The target was a Holliday junction DNA helicase RuvB C-terminal domain-containing protein from the Terrabacteria group, and the sequence used may represent a single domain of it.

Target sequence: RGTPRIANRLLRRVRDFAQVRGEGGITLPLAVEALERLQVDRLGLDHIDHKLLLAIIEKFAGGPVGLETMAAVIGEEAQTIEEVYEPYLLQIGLLQRTPRGRVVTPAAYAHFEMEVPKR

The binder was an antibody Fv, with the starting sequences: VH: QVQLVQSGAEVKKPGSSVKVSCKASGYTSYGDYINWVRQAPGQGLEYLGIINLYFPVANYNEKFKGRVTITADKSTSTAYMELSSLRSEDTAVYYCARYNLLSFGGEGAFDVWGQGTMVTVSS VL: DVVMTQSPLSLPVTLGQPASISCRSSQSLLDSDGYNLLYWFQQRPGQSPRRLIYQASNRASGVPDRFSGSGSGTDFTLKISRVEAEDVGVYYCMQSLKPKKTFGQGTKLEIK

Modelled complex:
């Protein structure tokens, strides 16, 4: 369960898994297997989403951080971050854009079992 | 499969410190955390805190804040728990346990436990 | 703190008979997605804890199907349909809704 945006992301990933296995349809057992194999969390975040957000938290104190710096730190193309990963993280409120760069939100800290840094 | 192997038993004097290690062997990922739990002889389980193995920012049980320090070394996939100003009441078996957040249905929570490390505090 | 209260604390059971352990929390363990963040562990004599049930009702891999979990909100139950000699040990419930995880006092299961 989750927001419609989370459900749509998970459905697409489950459908892609089902097509690779050649089964065509989605069943509850196949959906459970797909979610386990894709190694996504309850919000539909994969290991790249985790690396991106956790690196910002650890290395930049939650931000602000620029796109090119993020790309260099996590070893991904800036275009991939901006077009593939970032839109969902903005949509579900784990990341924000500011004039000075990207900032991780309190909701992301809570999700990752971390305390928001004190001021 | 992931295994957690802890350092050996320790005998310590009151007032000293102990550092217990927990090495994760096998496949690990950015979603892997190590929890620390202790169990005094004949007693139940008590939570100490948690750390991510690759992005080592710790979160502590407030009861132990100031005496416990949890760290991790991502190059060796090892977490450490250090307890200072030891008292006889700190005599316990100290366990590490994995929490893999990259699990959709929560099946990664406390799924693998280390063998335990006995810490005895005596004069 | 979320207080976890188990009953009974001592549970002598005849081999082959069912056993039931209760766990109550001081506040609801339902998260925002409707999952009960309640876990059951078994600790055999001299061993580390072993997870039996996650999220109130899901049996962990490798756990015999004679173990089942149920309940919601504040009241939870672990059942063993037919107790075997290997089931001797202490059973703990744990909540994971709050960052500070807390455990019940434990229930010692013995064969009488």

The site comprised target residues in helices (L35, H47, H50, K51, L54, E58, H111 and F112) and in loops (Q39 to R42, D46, and E113 to E115). Below, binder residues carry the prefix H: or L: for the heavy or light chain, and target residues carry none. Numbering is sequential along each chain and follows no antibody scheme.

All structures and outcomes were computed, and none was confirmed by experiment. Each trial made one mutation in the working design, the best variant up to that point, and was compared with it.

## Trial 1: L:D31

With D to E at position L:31, in CDR-L1, the binder was predicted to bind about as before. Aspartate formed a salt bridge with R42, and the longer glutamate did the same, suggesting that the flexible arginine could accommodate either reach. The mutation was not kept.

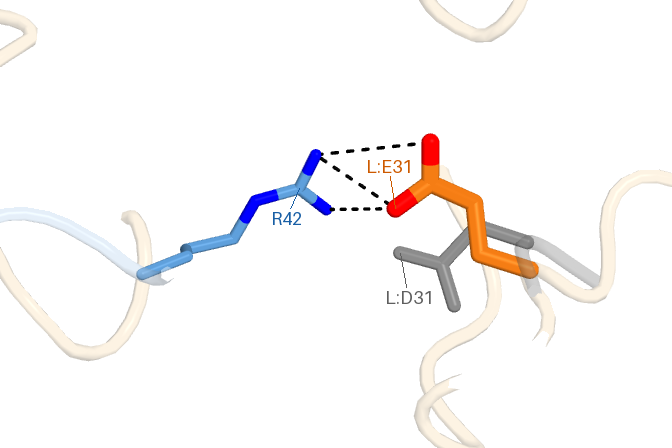
D to E at position L:31, with the old side chain in gray, the new one in orange and target R42 in blue. Dashes in these pictures mark polar contacts in a single prediction; only those that persist from model to model count as bonds in the text.

## Trial 2: H:Y30

Y to F at position H:30, in CDR-H1, gave a predicted improvement in binding. Tyrosine had rested against H47 and K51, whereas phenylalanine lay against Q39, D46, H47 and H50. Removing the hydroxyl may have let the ring settle beside the two histidines without burying a polar group.

The pose also shifted. H:F55 reached H50, and hydrogen bonds formed from H:N59 to the E115 backbone and from H:Y99 to E113. Meanwhile, H:Y33 lost its packing and backbone hydrogen bond with F112, and H:F55 left A55. The benefit may therefore have been spread across the interface. This variant became the working design.

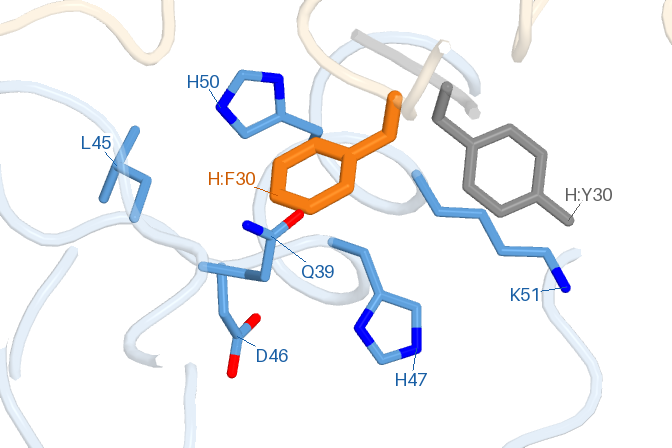
Y to F at position H:30, with target Q39, D46, H47, H50 and K51.

## Trial 3: L:P99

For P to L at position L:99, in CDR-L3, the predicted outcome was a large loss of affinity. Proline had lain against the target loop at E113, M114 and E115, and the leucine variant could not be placed reliably. Leucine is also nonpolar, so the compact shape of proline or its restraint of the backbone probably mattered. Proline was retained.

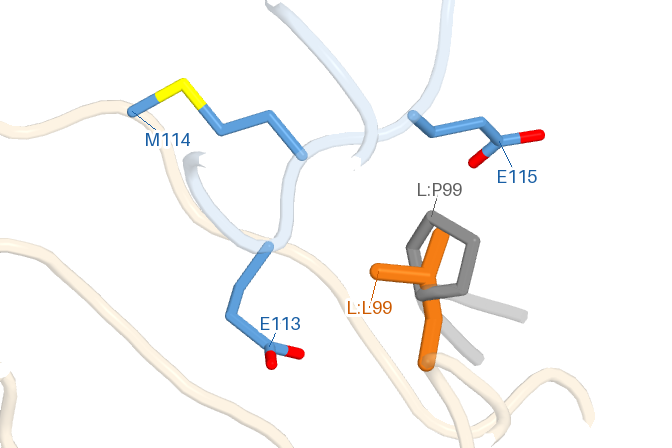
P to L at position L:99, with target E113, M114 and E115.

## Trial 4: H:N59

N to F at position H:59, in CDR-H2, was computed to be strongly unfavorable for binding. Asparagine had contacted M114 and E115 and hydrogen-bonded to the E115 backbone. The variant yielded no dependable complex, plausibly because a phenyl ring cannot make that bond and needs more room. The mutation was discarded.

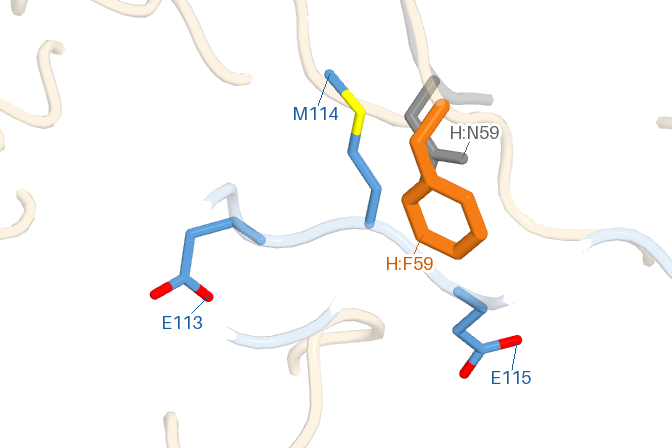
N to F at position H:59, with target E113, M114 and E115.

## Trial 5: L:P99

The binding prediction for P to M at position L:99 was a large loss. The variant's position on the target was uncertain, leaving no clear replacement for the proline contacts with E113 to E115. Flexible methionine fared as poorly as branched leucine, which strengthened the inference that this position needed a small, rigid residue. Proline again stayed.

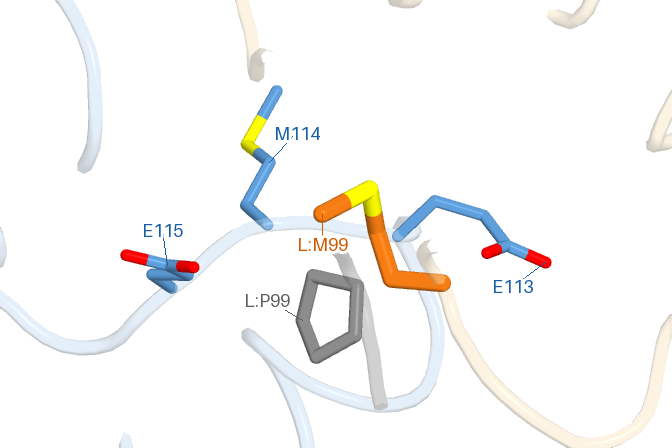
P to M at position L:99, with target E113, M114 and E115.

## Trial 6: L:D33

With D to L at position L:33, in CDR-L1, the binder was expected to bind less tightly. Aspartate formed a salt bridge with R42 in the working design, whereas leucine made no consistent contact with the target. Loss of the charge pair was the likely cause, and aspartate was retained.

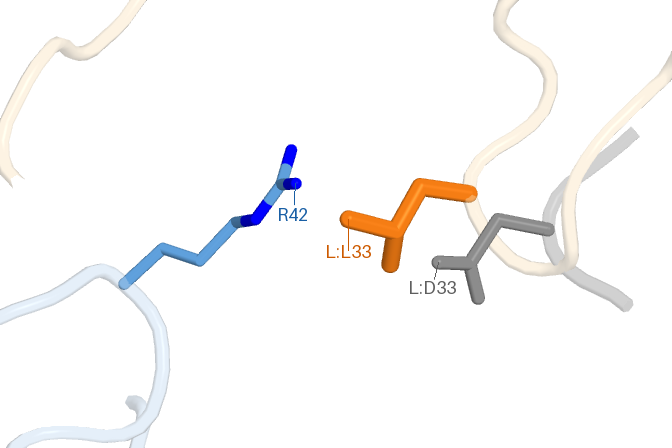
D to L at position L:33, with target R42.

## Trial 7: L:Y35

Y to F at position L:35, in CDR-L1, made little difference to predicted binding. Tyrosine had leaned on R1 and hydrogen-bonded to it, while phenylalanine held no lasting contact. R1 was the first residue of the target chain and may have been too mobile for those interactions to contribute much. The working design was unchanged.

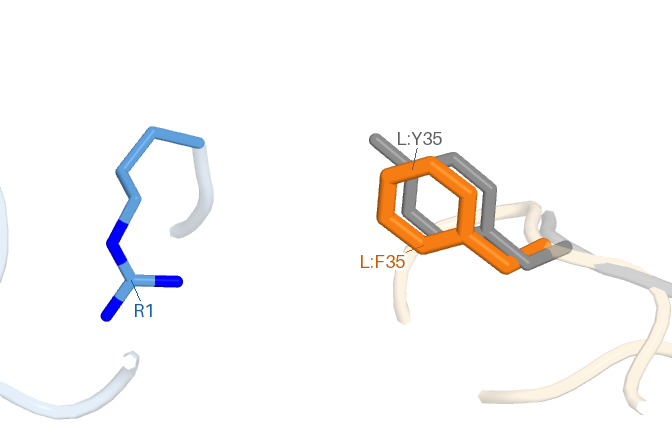
Y to F at position L:35, with target R1.

## Trial 8: H:F55

For F to E at position H:55, in CDR-H2, the predicted outcome was a steep fall in affinity. The ring had covered H50, K51 and L54 along a target helix, and no trustworthy arrangement emerged with glutamate. Although K51 offered a positive charge, this patch appeared to favor a broad nonpolar partner for its histidine ring, leucine and lysine methylenes. Phenylalanine was kept.

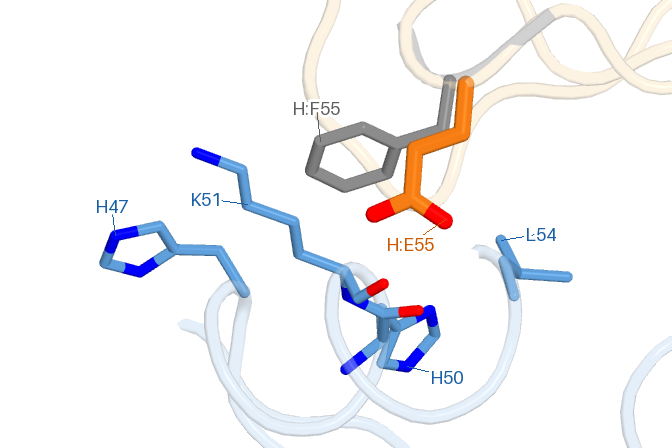
F to E at position H:55, overlaid on the working design's pose, with target H47, H50, K51 and L54.

## Trial 9: H:L101

L to T at position H:101, in CDR-H3, was modelled as highly unfavorable for binding. Leucine had nestled against the rings of H50, H111 and F112. The variant could not be positioned with confidence, but the shorter, more polar threonine would probably have filled this aromatic patch poorly. The mutation was not carried forward.

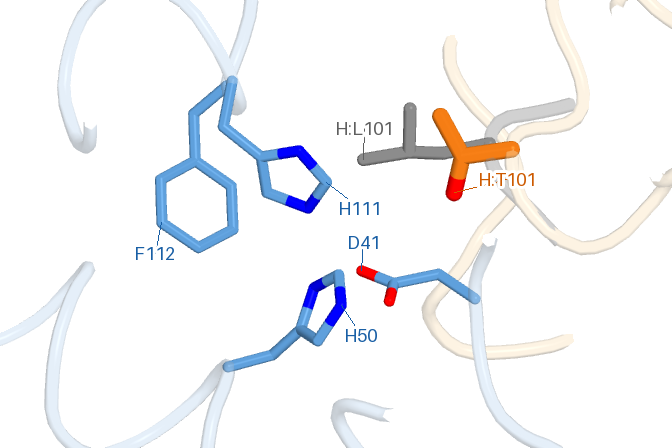
L to T at position H:101, with target D41, H50, H111 and F112.

## Trial 10: H:L102

The binding prediction for L to F at position H:102, in CDR-H3, was a large loss. Leucine had fitted against the loop residues Q39, V40 and D41, and the variant gave no well-defined binding mode. Because both side chains are hydrophobic, the larger, flat ring was more likely a mismatch of shape than of polarity. Leucine stayed.

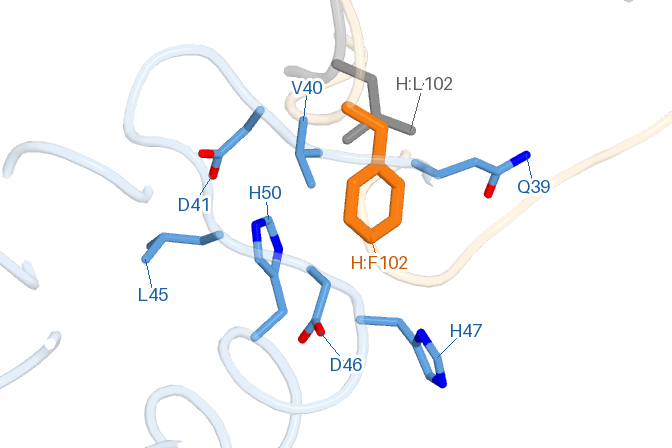
L to F at position H:102, with target Q39, V40, D41 and nearby residues.

## Trial 11: H:F30

With F to T at position H:30, the binder was predicted to bind more weakly. Threonine made a hydrogen bond to H47 in place of the ring's packing across Q39, D46, H47 and H50. Several changes from trial 2 were also reversed: H:Y33 regained F112, and H:F55 returned to A55 and left H50. H:N59 lost both its M114 contact and its bond to the E115 backbone.

Phenylalanine thus outranked both tyrosine and threonine, consistent with a preference for a ring without a hydroxyl, and it was retained.

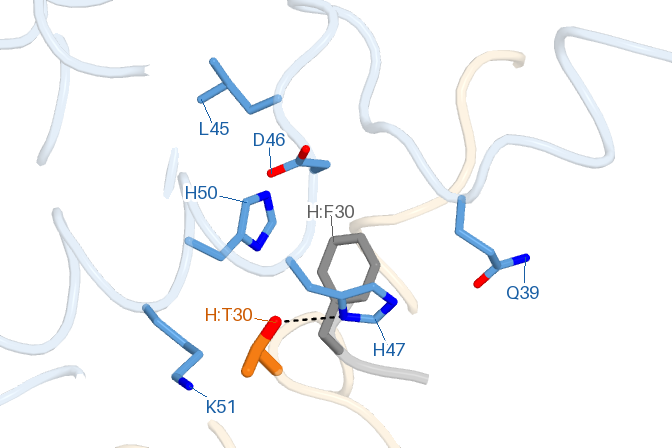
F to T at position H:30, with target Q39, D46, H47, H50 and K51.

## Trial 12: H:N52

N to G at position H:52, in CDR-H2, severely impaired predicted binding. Asparagine had only grazed L54, yet the glycine variant had no reliable placement, so direct contacts did not explain the result. The side chain may have supported the loop that presented H:F55. Asparagine was kept.

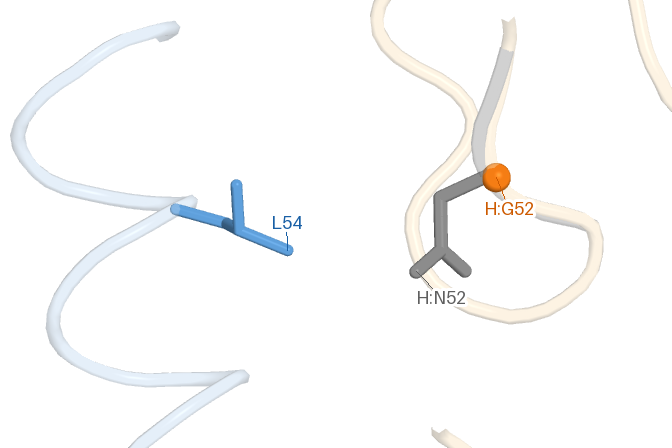
N to G at position H:52, overlaid on the working design's pose, with target L54.

## Trial 13: H:F55

For F to D at position H:55, the predicted outcome was a large loss of affinity. As with glutamate, no credible complex emerged once the ring facing H50, K51 and L54 was removed. Both acids fared badly regardless of length, although these trials could not separate the cost of losing the ring from that of adding a charge. The working design stood.

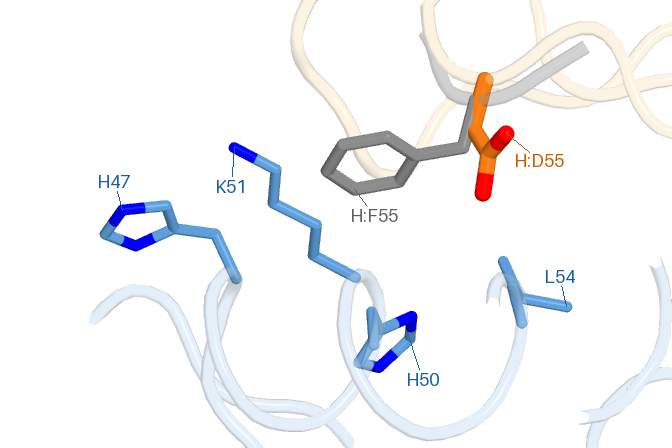
F to D at position H:55, overlaid on the working design's pose, with target H47, H50, K51 and L54.

## Trial 14: H:S29

S to H at position H:29, in CDR-H1, was computed to be neutral for binding. Serine and histidine each made only glancing contact with Q39, suggesting a rim position with room for a larger side chain but little to gain from it. The mutation was not adopted.

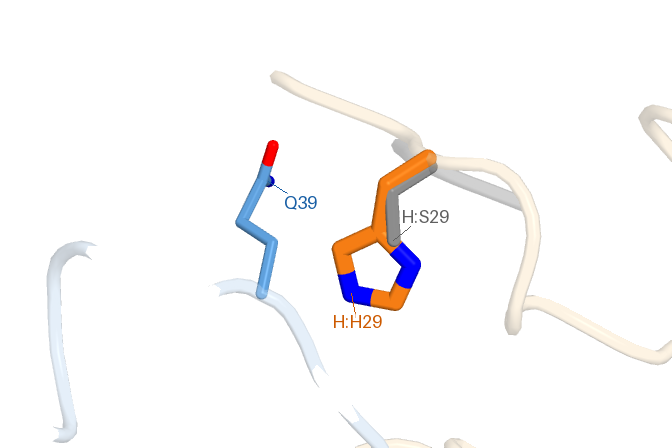
S to H at position H:29, with target Q39.

## Trial 15: H:G105

The binding prediction for G to L at position H:105, in CDR-H3, was a gain. Glycine had just brushed R1, and leucine made no persistent contact with the target, so the contacts offered no explanation. Replacing glycine may have restricted the loop's motion or improved packing within the antibody. This variant became the working design.

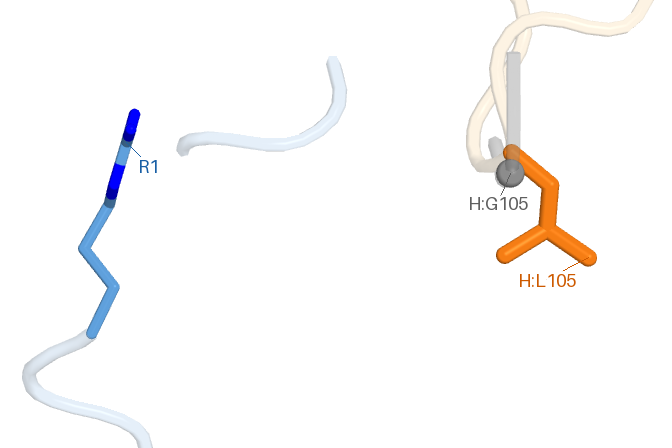
G to L at position H:105, with target R1.

## Trial 16: H:F104

With F to Y at position H:104, in CDR-H3, the binder was expected to bind less tightly. Phenylalanine had rested on R42. Tyrosine contacted L35, V40, D41 and R42 and hydrogen-bonded to the backbones of L35 and V40, while H:L102 lost touch with Q39.

The richer contacts did not account for the poorer outcome. One possibility was that burying the hydroxyl cost more than its hydrogen bonds returned. Phenylalanine was retained.

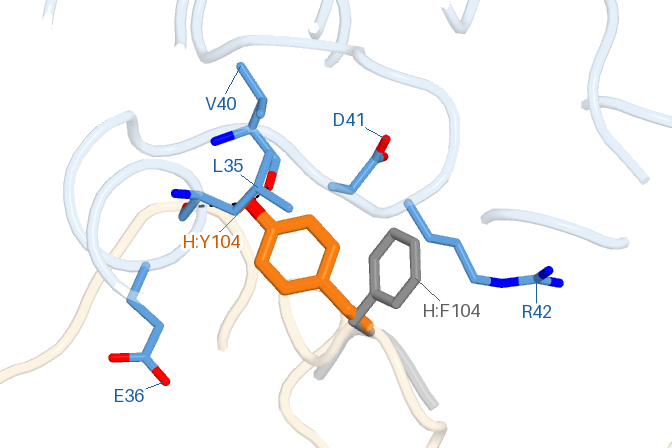
F to Y at position H:104, with target L35, E36, V40, D41 and R42.

## Trial 17: H:P56

P to G at position H:56, in CDR-H2, gave a predicted improvement in binding. Both residues made only marginal contact with E58, leaving the gain unexplained by direct interactions. Glycine may have relaxed the backbone between H:F55 and H:V57. H:L102 again lost Q39, which suggested that this loss alone had not caused the decline in trial 16. The mutation was kept.

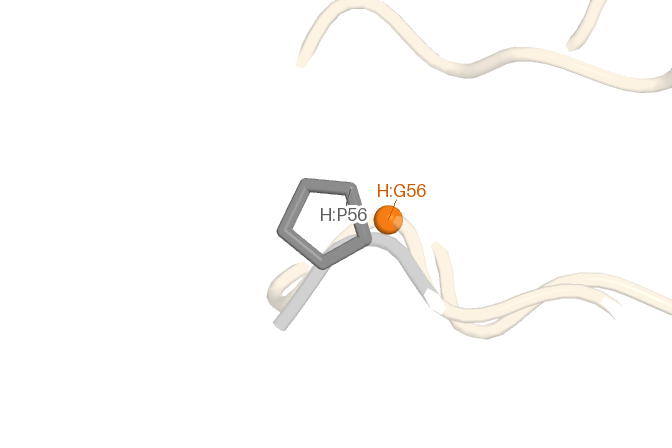
P to G at position H:56, with no target residue near enough to be drawn.

## The resulting design

The best design combined Y to F at position H:30, G to L at position H:105 and P to G at position H:56. It ranked far above the start in predicted binding, and its interface was modelled with moderate confidence.

Final sequences: VH: QVQLVQSGAEVKKPGSSVKVSCKASGYTSFGDYINWVRQAPGQGLEYLGIINLYFGVANYNEKFKGRVTITADKSTSTAYMELSSLRSEDTAVYYCARYNLLSFLGEGAFDVWGQGTMVTVSS VL: DVVMTQSPLSLPVTLGQPASISCRSSQSLLDSDGYNLLYWFQQRPGQSPRRLIYQASNRASGVPDRFSGSGSGTDFTLKISRVEAEDVGVYYCMQSLKPKKTFGQGTKLEIK

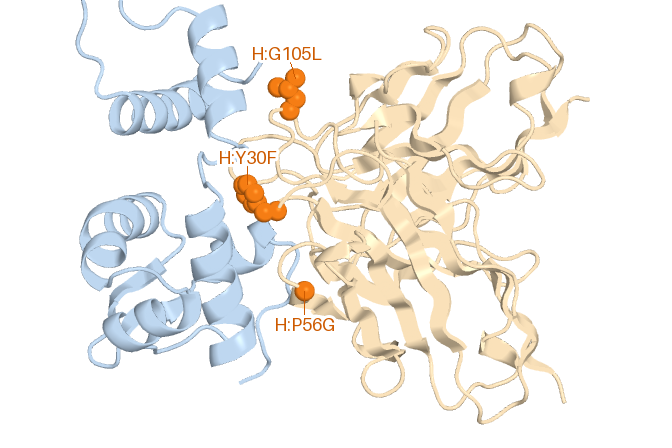
The whole final complex, with the target in pale blue, the binder in pale orange and side chains that differ from the start as orange spheres.

## What the predictions favored

The predictions favored well-fitted nonpolar side chains around target H50: phenylalanine at H:30 toward H47, phenylalanine at H:55 toward K51 and L54, and leucine at H:101 toward H111 and F112. H:Y54 and H:V57 bordered this surface but were not varied. Along the loop from Q39 to R42, the preferred residues were leucine at H:102, phenylalanine at H:104 and aspartate at L:33, which paired with R42.

The loop from E113 to E115 was best met by compact proline at L:99 and hydrogen-bonding asparagine at H:59, with the unvaried L:K101 forming a salt bridge to E113. Residues with little target contact also mattered, perhaps through loop shape: asparagine at H:52, glycine at H:56 and leucine at H:105. By contrast, L:31, L:35 and H:29 tolerated the substitutions tried.

The changes to avoid, by these predictions, were acids at H:55, hydroxyl-bearing side chains at H:30, H:101 and H:104, added bulk at H:59, H:102 and L:99, glycine at H:52, and loss of the negative charge at L:33.